Researcher: The target is a Mycobacterium O-methyltransferase, possibly just one domain: MTPADEFAQQKVALTGVSETALLTLNARAAEARRRDPIIEDPMAVRLVDSIDFDFAKFGPTRQDIALRALAFDTRALAYLNKHPSATVVALAEGLQTSFWRLDSALPGKKFRWLTVDLPPIIDIRKRLLPNSPRVSVCAQSALDYGWMDSVDTSGGVFITAEGLLMYLEPDQALDLIAQCAKQISRHSVAL

The starting design is a 63-residue minibinder: MSKKVKELMKAIVRILAKYKAPGFLIDVDDNGETYYIEVPDNPKDIEVDDEEDLDKAIDKVDN

In silico complex, binder last:
């Protein structure tokens, strides 16, 4: 976490998707700083504080972004309560901080996390977010399906595609969903 | 929900059911609105938020 000052230097190399990741990160951090927040996200606050970027350029933050994070967390928690050793696979996770929110909500659970994103994002996440033996990364496009070989299905699997499909051509989106469904077993979802 | 997004979401639901997908959560944005597709435990229980639950999860995955 200490070398967070280098994070801002990598922003220039990122695409418009990276700007969207900063915008949504800023909105979650702003909500977390409110007096009565709808989500607790100290990791989002730490990321914003670690990045040398003028977040004020985004203008007023959108509260609906925090509501979407809450909606995702609620559904993921429902699955993880039934499958406490499942693997969550977060496709194109960006600068989302879901693992730490869910880990805080489910202390003592053994669920695992796989982040699938491009190398620049994975590098930023490795430098600024805490390491955990339960969190793995796969530094490749979600559309390069080799990441599927890294998924441990033994405890169940929950795949998230948050804010991803809007950036894909329809054929790409459908192929991604089809390959996930075909390649990743449900054999471990039963208790 | 635009016609393009509706057709995309229907295709996604059909694929998830056809291949007995794992647990899944997907959002799809359309014109400032966010729609969700979720596969919880049972792939026959695909859930969609909004547009009449995407025509009742396309008539419970095409009958």
């Amino acid at each position: 976490m200490t070398p967070a000052d280098e994070f801002a230097q990598q922003k220039v190399a990122l695409t418009g998707v990276s700007e969207t990741a900063l915008l949504t990160l800023n909105a979650r951090a702003a909500e977390a700083r409110r007096r009565d927040p709808i989500i607790e996200d100290p990791m989002a606050v730490r990321l914003v504080d670690s990045i040398d970027f003028d977040f004020a350029k985004f203008g007023p933050t959108r509260q609906d972004i925090a509501l979407r994070a809450l909606a995702f967390d609620t559904r993921a928690l429902a699955y993880l309560n039934k499958h406490p050793s499942a693997t969550v696979v977060a496709l194109a996770e960006g600068l989302q901080t879901s693992f730490w929110r869910l880990d805080s909500a489910l202390p003592g659970k053994k669920f695992r996390w796989l982040t699938v994103d491009l190398p620049p994002i994975i590098d930023i996440r490795k430098r600024l977010l805490p390491n955990s033996p339960r969190v793995s990364v796969c530094a490749q496009s979600a559309l390069d399906y080799g990441w599927m070989d890294s998924v441990d299905t033994s405890g169940g699997v929950f795949i998230t595609a948050e804010g991803l499909l809007m950036y894909l051509e329809p054929d790409q989106a459908l192929d991604l969903i089809a390959q996930c469904a075909k390649q990743i077993s449900r054999h471990s979802v039963a208790l | 929900m635009s016609k393009k997004v509706k057709e995309l979401m229907k295709a996604i639901v059909r694929i998830l059911a056809k291949y007995k997908a794992p647990g899944f959560l997907i959002d799809v944005d359309d014109n400032g609105e966010t729609y969700y597709i979720e596969v919880p435990d049972n792939p026959k229980d695909i859930e969609v938020d909004d547009e009449e639950d995407l025509d009742k999860a396309i008539d419970k995955v095409d009958n």

Where do they meet?

Modeller: The binder's first helix lies against the target helix bearing Leu174, Ile177 and Ala181. Its first strand pairs with the target strand from Val157 to Ala161, and its second faces Arg68, Phe72 and Arg75. Every residue I number above 63 is the target's, and the rest are the binder's. All structures and binding effects here are computed, with none tested experimentally.

Researcher: My colleague expects Gly23Tyr + Ile26Phe + Asp41Glu to bind more poorly than the starting design. Do you agree?

Modeller: Yes, predicted binding is far poorer. Tyr23 adds contact with Tyr79 and Phe158, and Phe26 with Ala161, but Glu41 loses the hydrogen bond to His83, and Asp27 its backbone bond to Ala161. Two new rings may crowd the paired strands.

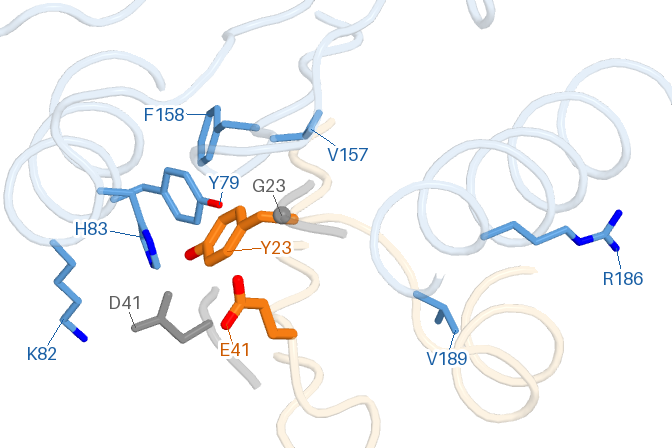
Gly23Tyr and Asp41Glu near Tyr79, His83 and Phe158, with old side chains gray, new ones orange and target residues blue. The close-ups each come from a single predicted structure, whose polar contacts are dashed; the description keeps to bonds found in a majority of the models.

Researcher: Is Leu8Tyr + Ile26Ser + Glu38Pro an upgrade?

Modeller: No, it is a large predicted downgrade, with no reliable placement of the binder. Plausibly, serine is too small and polar to replace Ile26 against Leu165 and Ile177, while proline disrupts the second strand and removes Glu38's salt bridge to Arg75. Tyr8's own effect is unclear.

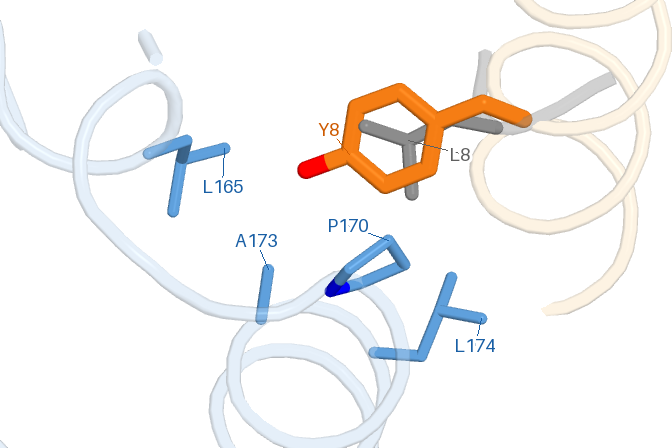
Leu8Tyr with Leu165, Pro170, Ala173 and Leu174.

Researcher: How does Ala21Gln + Asp29Gln + Glu38Gln affect the favourability of binding?

Modeller: It goes down in the prediction. Loop residue 21 moves from Ala181 to Ser185. Gln29 and Gln38 still touch Met166 and Arg75 respectively, but uncharged amides cannot keep the salt bridges to Arg68 and Arg75. Any of these changes could contribute.

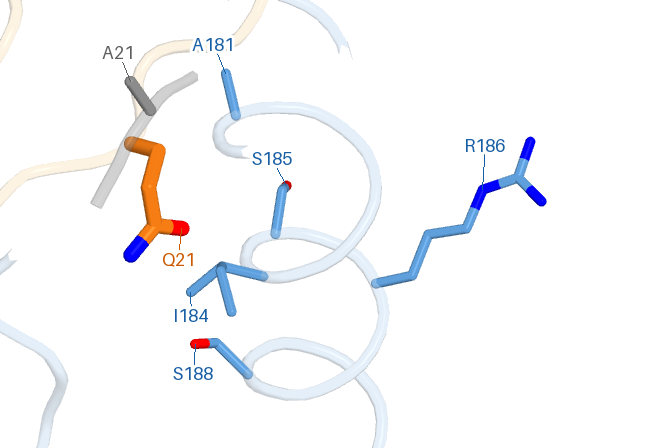
Ala21Gln near Ala181, Ile184 and Ser185.

Researcher: Is Gly23Met + Glu38Gln neutral for binding?

Modeller: No, it is predicted to be detrimental. Met23 reaches Tyr79 and Phe158, but backbone bonds from position 23 to Val157 and from Asp27 to Ala161 disappear. Gln38 offers Arg75 a hydrogen bond in place of a salt bridge. Again, filling the glycine's space accompanies poorer strand pairing.

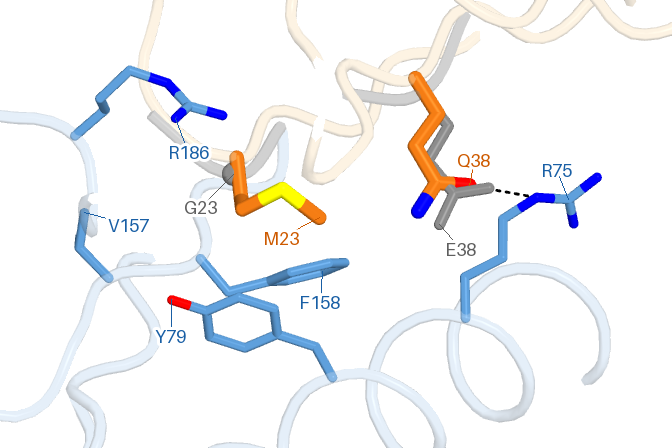
Gly23Met and Glu38Gln near Arg75, Tyr79, Val157 and Phe158.

Researcher: My colleague suspects Ala11Pro + Leu25Ile weakens binding. Your opinion?

Modeller: The prediction agrees, by a wide margin. Pro11 still touches Leu174, and Ile25 keeps leucine's contacts with Phe72, Arg75 and Phe158 while adding Thr160. These contacts don't explain the drop. Proline lacks the amide hydrogen a helix needs, so I suspect it destabilizes the first helix.

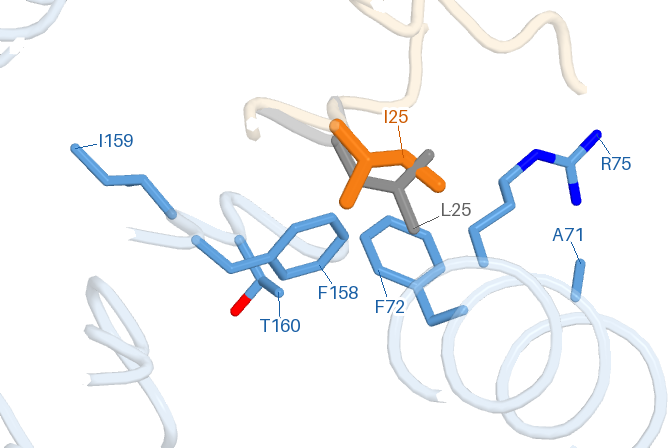
Leu25Ile among Phe72, Arg75, Phe158 and Thr160.

Researcher: Would Asp27Asn + Asp49Ser be an upgrade?

Modeller: Yes, it is a predicted upgrade and becomes the current lead. Asn27 retains hydrogen bonds to the backbone of Ala161 and Gly163 but leaves Glu162. Ser49 gives up a loop salt bridge to Arg75, while Ile26 gains Ala161. Removing negative charge beside Glu162 may help, though the trial doesn't separate the substitutions.

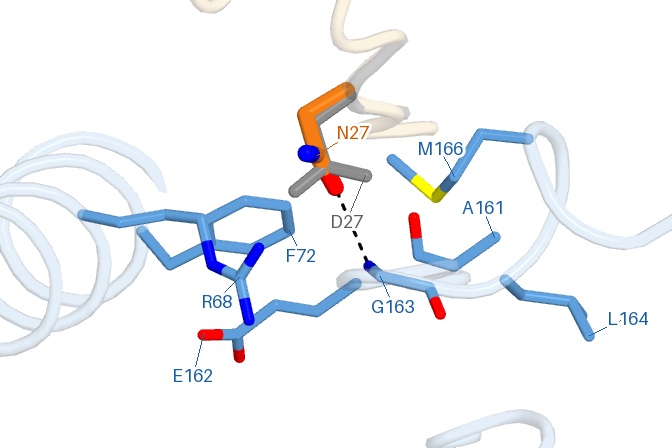
Asp27Asn near Ala161, Glu162 and Gly163.

Researcher: What does Tyr36Phe + Glu38Tyr + Asp55Glu do to the favourability of binding?

Modeller: It is essentially unaffected in the model, so the current lead stays. Phe36 loses tyrosine's contacts with Arg68, Ala71 and Phe72. Tyr38 replaces the salt bridge with a hydrogen bond to Arg75's backbone and reaches Phe158, perhaps compensating. Position 55 has no lasting target contact either way.

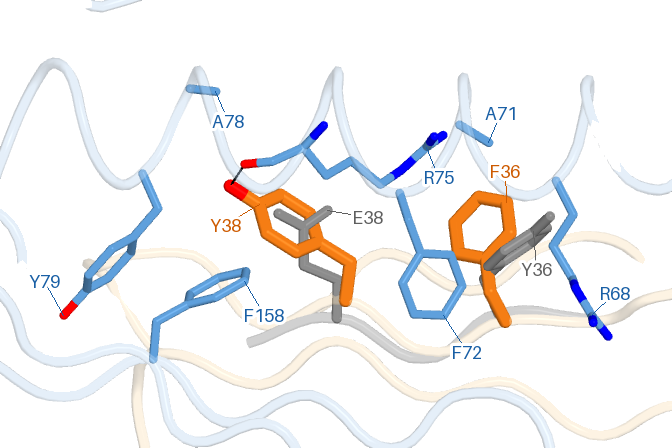
Tyr36Phe and Glu38Tyr near Ala71, Phe72, Arg75 and Phe158.

Researcher: Is Leu16Gly + Tyr19Phe + Asn42Thr a neutral change?

Modeller: No, it is strongly detrimental to predicted binding. Gly16 abandons Ile177, Phe19 keeps Ala181 but loses Lys182, and loop residue 42 no longer grazes Arg186. Glycine is my main suspect, since it removes hydrophobic packing and makes a helix more flexible.

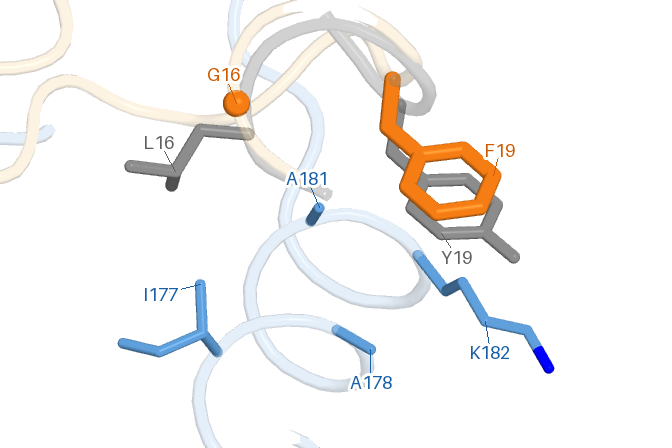
Tyr19Phe and Leu16Gly facing Ile177, Ala181 and Lys182.

Researcher: My colleague thinks Leu25Gln + Asp41Ser binds more poorly than the current lead. Is that so?

Modeller: Yes, much more poorly, according to the model. Gln25 keeps leucine's neighbours and backbone bonds, but a polar amide probably sits badly between Phe72 and Phe158. Ser41 touches Tyr79 and His83, yet the hydrogen bonds to His83 and Arg186 are gone.

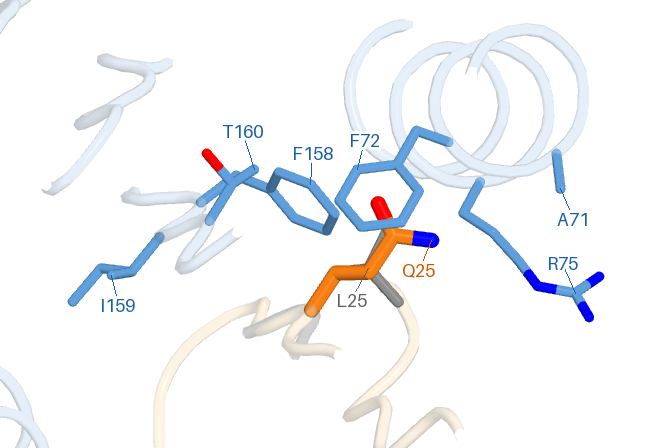
Leu25Gln among Phe72, Arg75 and Phe158.

Researcher: Does Gly23Glu + Ile26Phe upgrade the current lead?

Modeller: No, it is a steep computed downgrade. Glu23 meets Tyr79 and Phe158, and Phe26 keeps isoleucine's partners, but backbone bonds to Val157 and Ala161 are lost. Tyrosine, methionine and glutamate at 23 all accompany lost strand pairing, suggesting little room there, though none is tested alone.

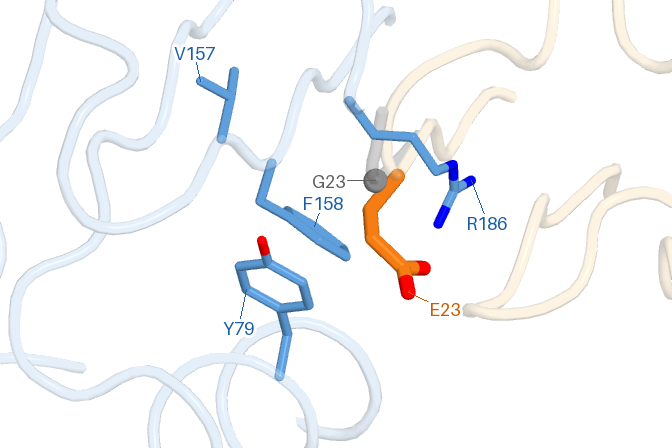
Gly23Glu beside Tyr79, Val157 and Phe158.

Researcher: How does the favourability of binding respond to Tyr19Met + Ala21Asp + Pro22Phe?

Modeller: It goes down sharply in the prediction. Met19 loses Lys182, and Asp21 loses both Ala181 and the backbone hydrogen bond to Arg186. Phe22 spreads across Val157, Ile159, Cys180, Ile184 and Ser185, but that extra contact may come at the expense of the turn joining the binder's helix and strand.

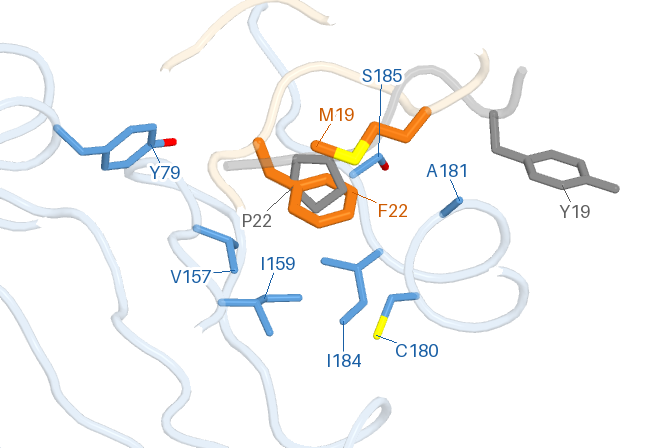
Pro22Phe and Tyr19Met near Ile159, Cys180, Ala181 and Ile184.

Researcher: Is Leu8Phe + Asn27Asp + Pro40Gly neutral?

Modeller: No, it is predicted to be beneficial, and this is now the current lead, retaining Ser49. Where Leu8 touches only Leu174, Phe8 also covers Leu165, Pro170 and Ala173, a hydrophobic patch that should suit a ring. The restored Asp27 loses the Ala161 backbone bond but takes over the Arg68 salt bridge from Asp29. Loop residue Gly40 makes a backbone hydrogen bond to Arg186. Any of these may help, and aspartate beside Glu162 is evidently tolerable.

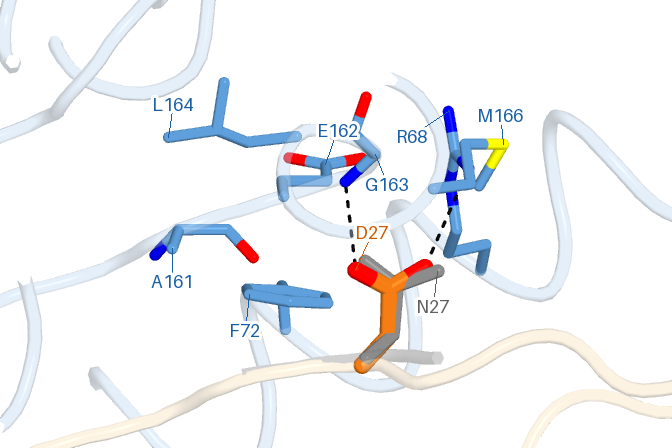
Asn27Asp near Arg68, Phe72, Glu162 and Gly163.

Researcher: My colleague expects poorer binding from Phe24Ile + Asp53Glu. Do you?

Modeller: No, predicted binding is comparable, and the current lead stands. Ile24 keeps Ile159 but loses Cys180, while Pro22 gains Val157 and Ile26 gains Ala161. A smaller hydrophobic side chain seems adequate at this strand position. Residue 53 stays off the interface.

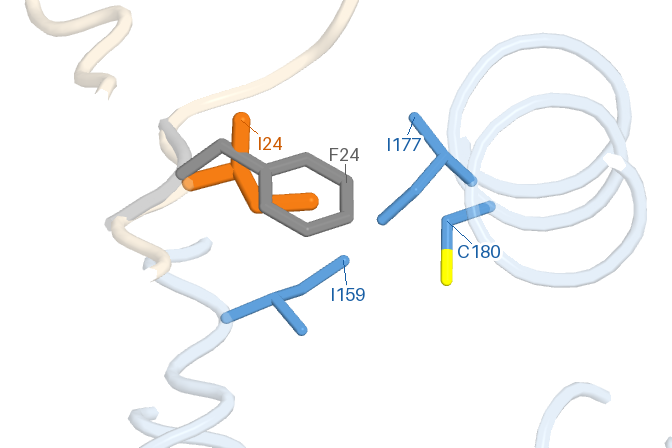
Phe24Ile near Ile159, Ile177 and Cys180.

Researcher: Is Ala11Gly + Tyr36Glu an upgrade?

Modeller: No, the model makes it a large downgrade. Gly11 only brushes Leu174, and neighbouring Ile12 loses Ile177, consistent with a loosened helix. Glu36 forms a salt bridge with Arg75 but gives up the ring's packing against Ala71 and Phe72. Either substitution could be responsible.

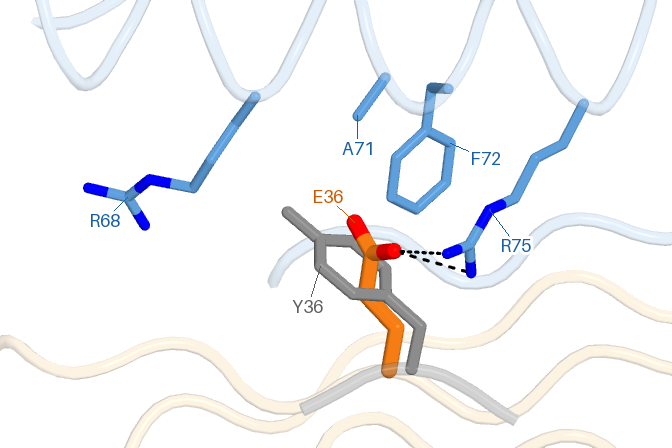
Tyr36Glu facing Ala71, Phe72 and Arg75.

Researcher: How is the favourability of binding affected by Phe8Met + Tyr19Pro?

Modeller: It is predicted to go down. Met8 retains only Pro170 from the ring's patch, and Pro19 leaves Ala181 and Lys182. Ile15 also loses Leu174, so the helix appears less well seated at both ends.

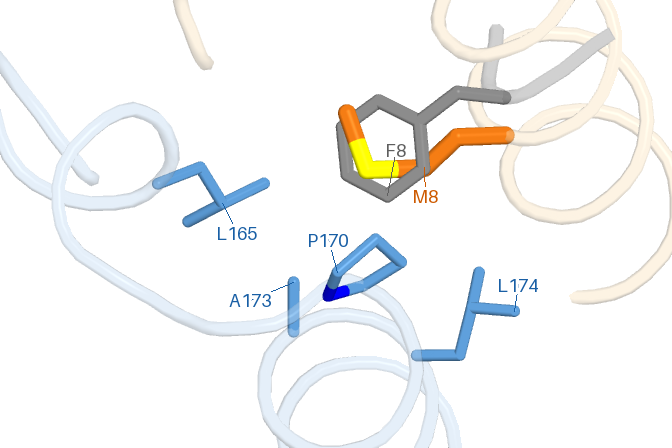
Phe8Met beside Leu165, Pro170, Ala173 and Leu174.

Researcher: Is Tyr19Gln + Leu25Ala + Asp27His neutral?

Modeller: No, the predicted harm is large, and the binder shifts. Ala25 now pairs with Val157 and Ile159, and His27 with Ile159 and Ala161, so the strand has slipped by two residues. Gln19 keeps tyrosine's partners, but Ile15 and Leu16 lose Ile177. Leucine's bulk and aspartate's bonds may normally hold the strand in register.

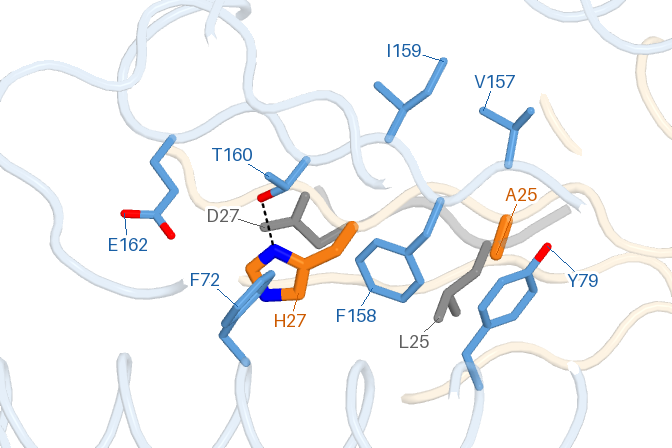
Asp27His and Leu25Ala near Phe72, Phe158 and Ile159, with the old binder laid onto the new pose.

Researcher: My colleague believes Ala11Ser + Asp29Gln binds more poorly. What is your view?

Modeller: No, the two designs are computed to bind comparably, so neither substitution is kept. Small Ser11 still touches Leu174, and Gln29 still touches Met166. With Asp27 engaging Arg68, the charge at 29 is probably dispensable.

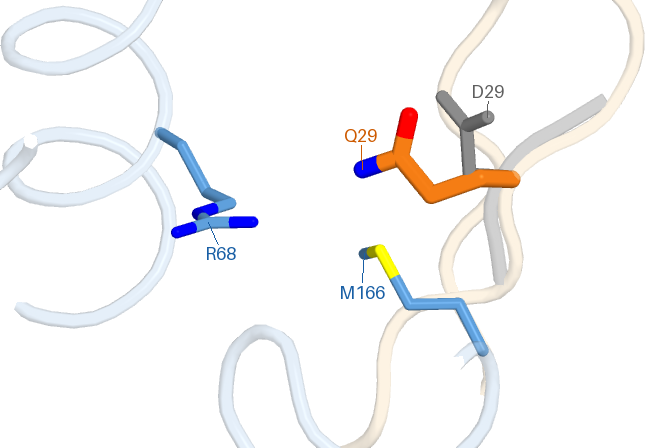
Asp29Gln near Arg68 and Met166.

Researcher: Which design is best overall?

Modeller: The current lead, carrying Leu8Phe + Pro40Gly + Asp49Ser relative to the start. It has better predicted binding and a confidently modelled interface: MSKKVKEFMKAIVRILAKYKAPGFLIDVDDNGETYYIEVGDNPKDIEVSDEEDLDKAIDKVDN

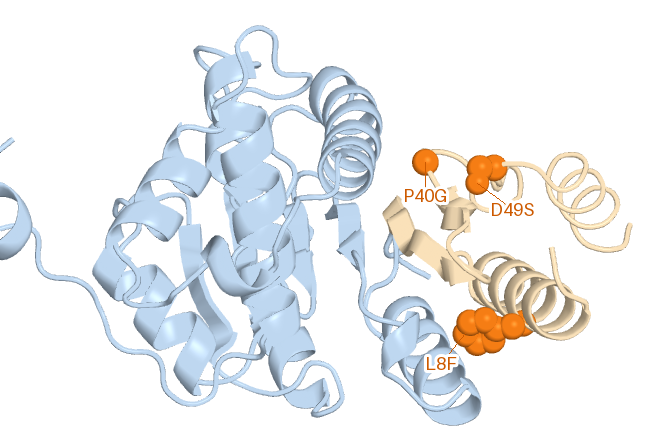
The final complex, target pale blue and binder pale orange, with side chains that differ from the start as orange spheres.

Researcher: What does this target want from a binder?

Modeller: The predictions favor an intact helix with Phe8 over the Leu165 to Leu174 patch, alanine or serine at 11, aliphatic residues at 12, 15 and 16 around Ile177, and Tyr19 against Ala181 and Lys182. They favor a compact Ala21 and Pro22 turn leading into a paired strand, with glycine at 23, a hydrophobic residue at 24, Leu25 between Phe72 and Phe158, Ile26 against Leu165, and aspartate or asparagine at 27 bonding to Gly163.

Near Arg75, they favor an aromatic residue at 36 and glutamate, or possibly tyrosine, at 38. In the following loop, Gly40 and Asp41 engage Arg186, with Asp41 also reaching Lys82 and His83.

Because substitutions always come in groups, individual preferences remain inferences. Still, the predictions argue against proline or glycine in the helix, side chains at 23, phenylalanine at 26, and small or polar residues at 25. Added contacts seem to offer little when the helix or strand pairing suffers.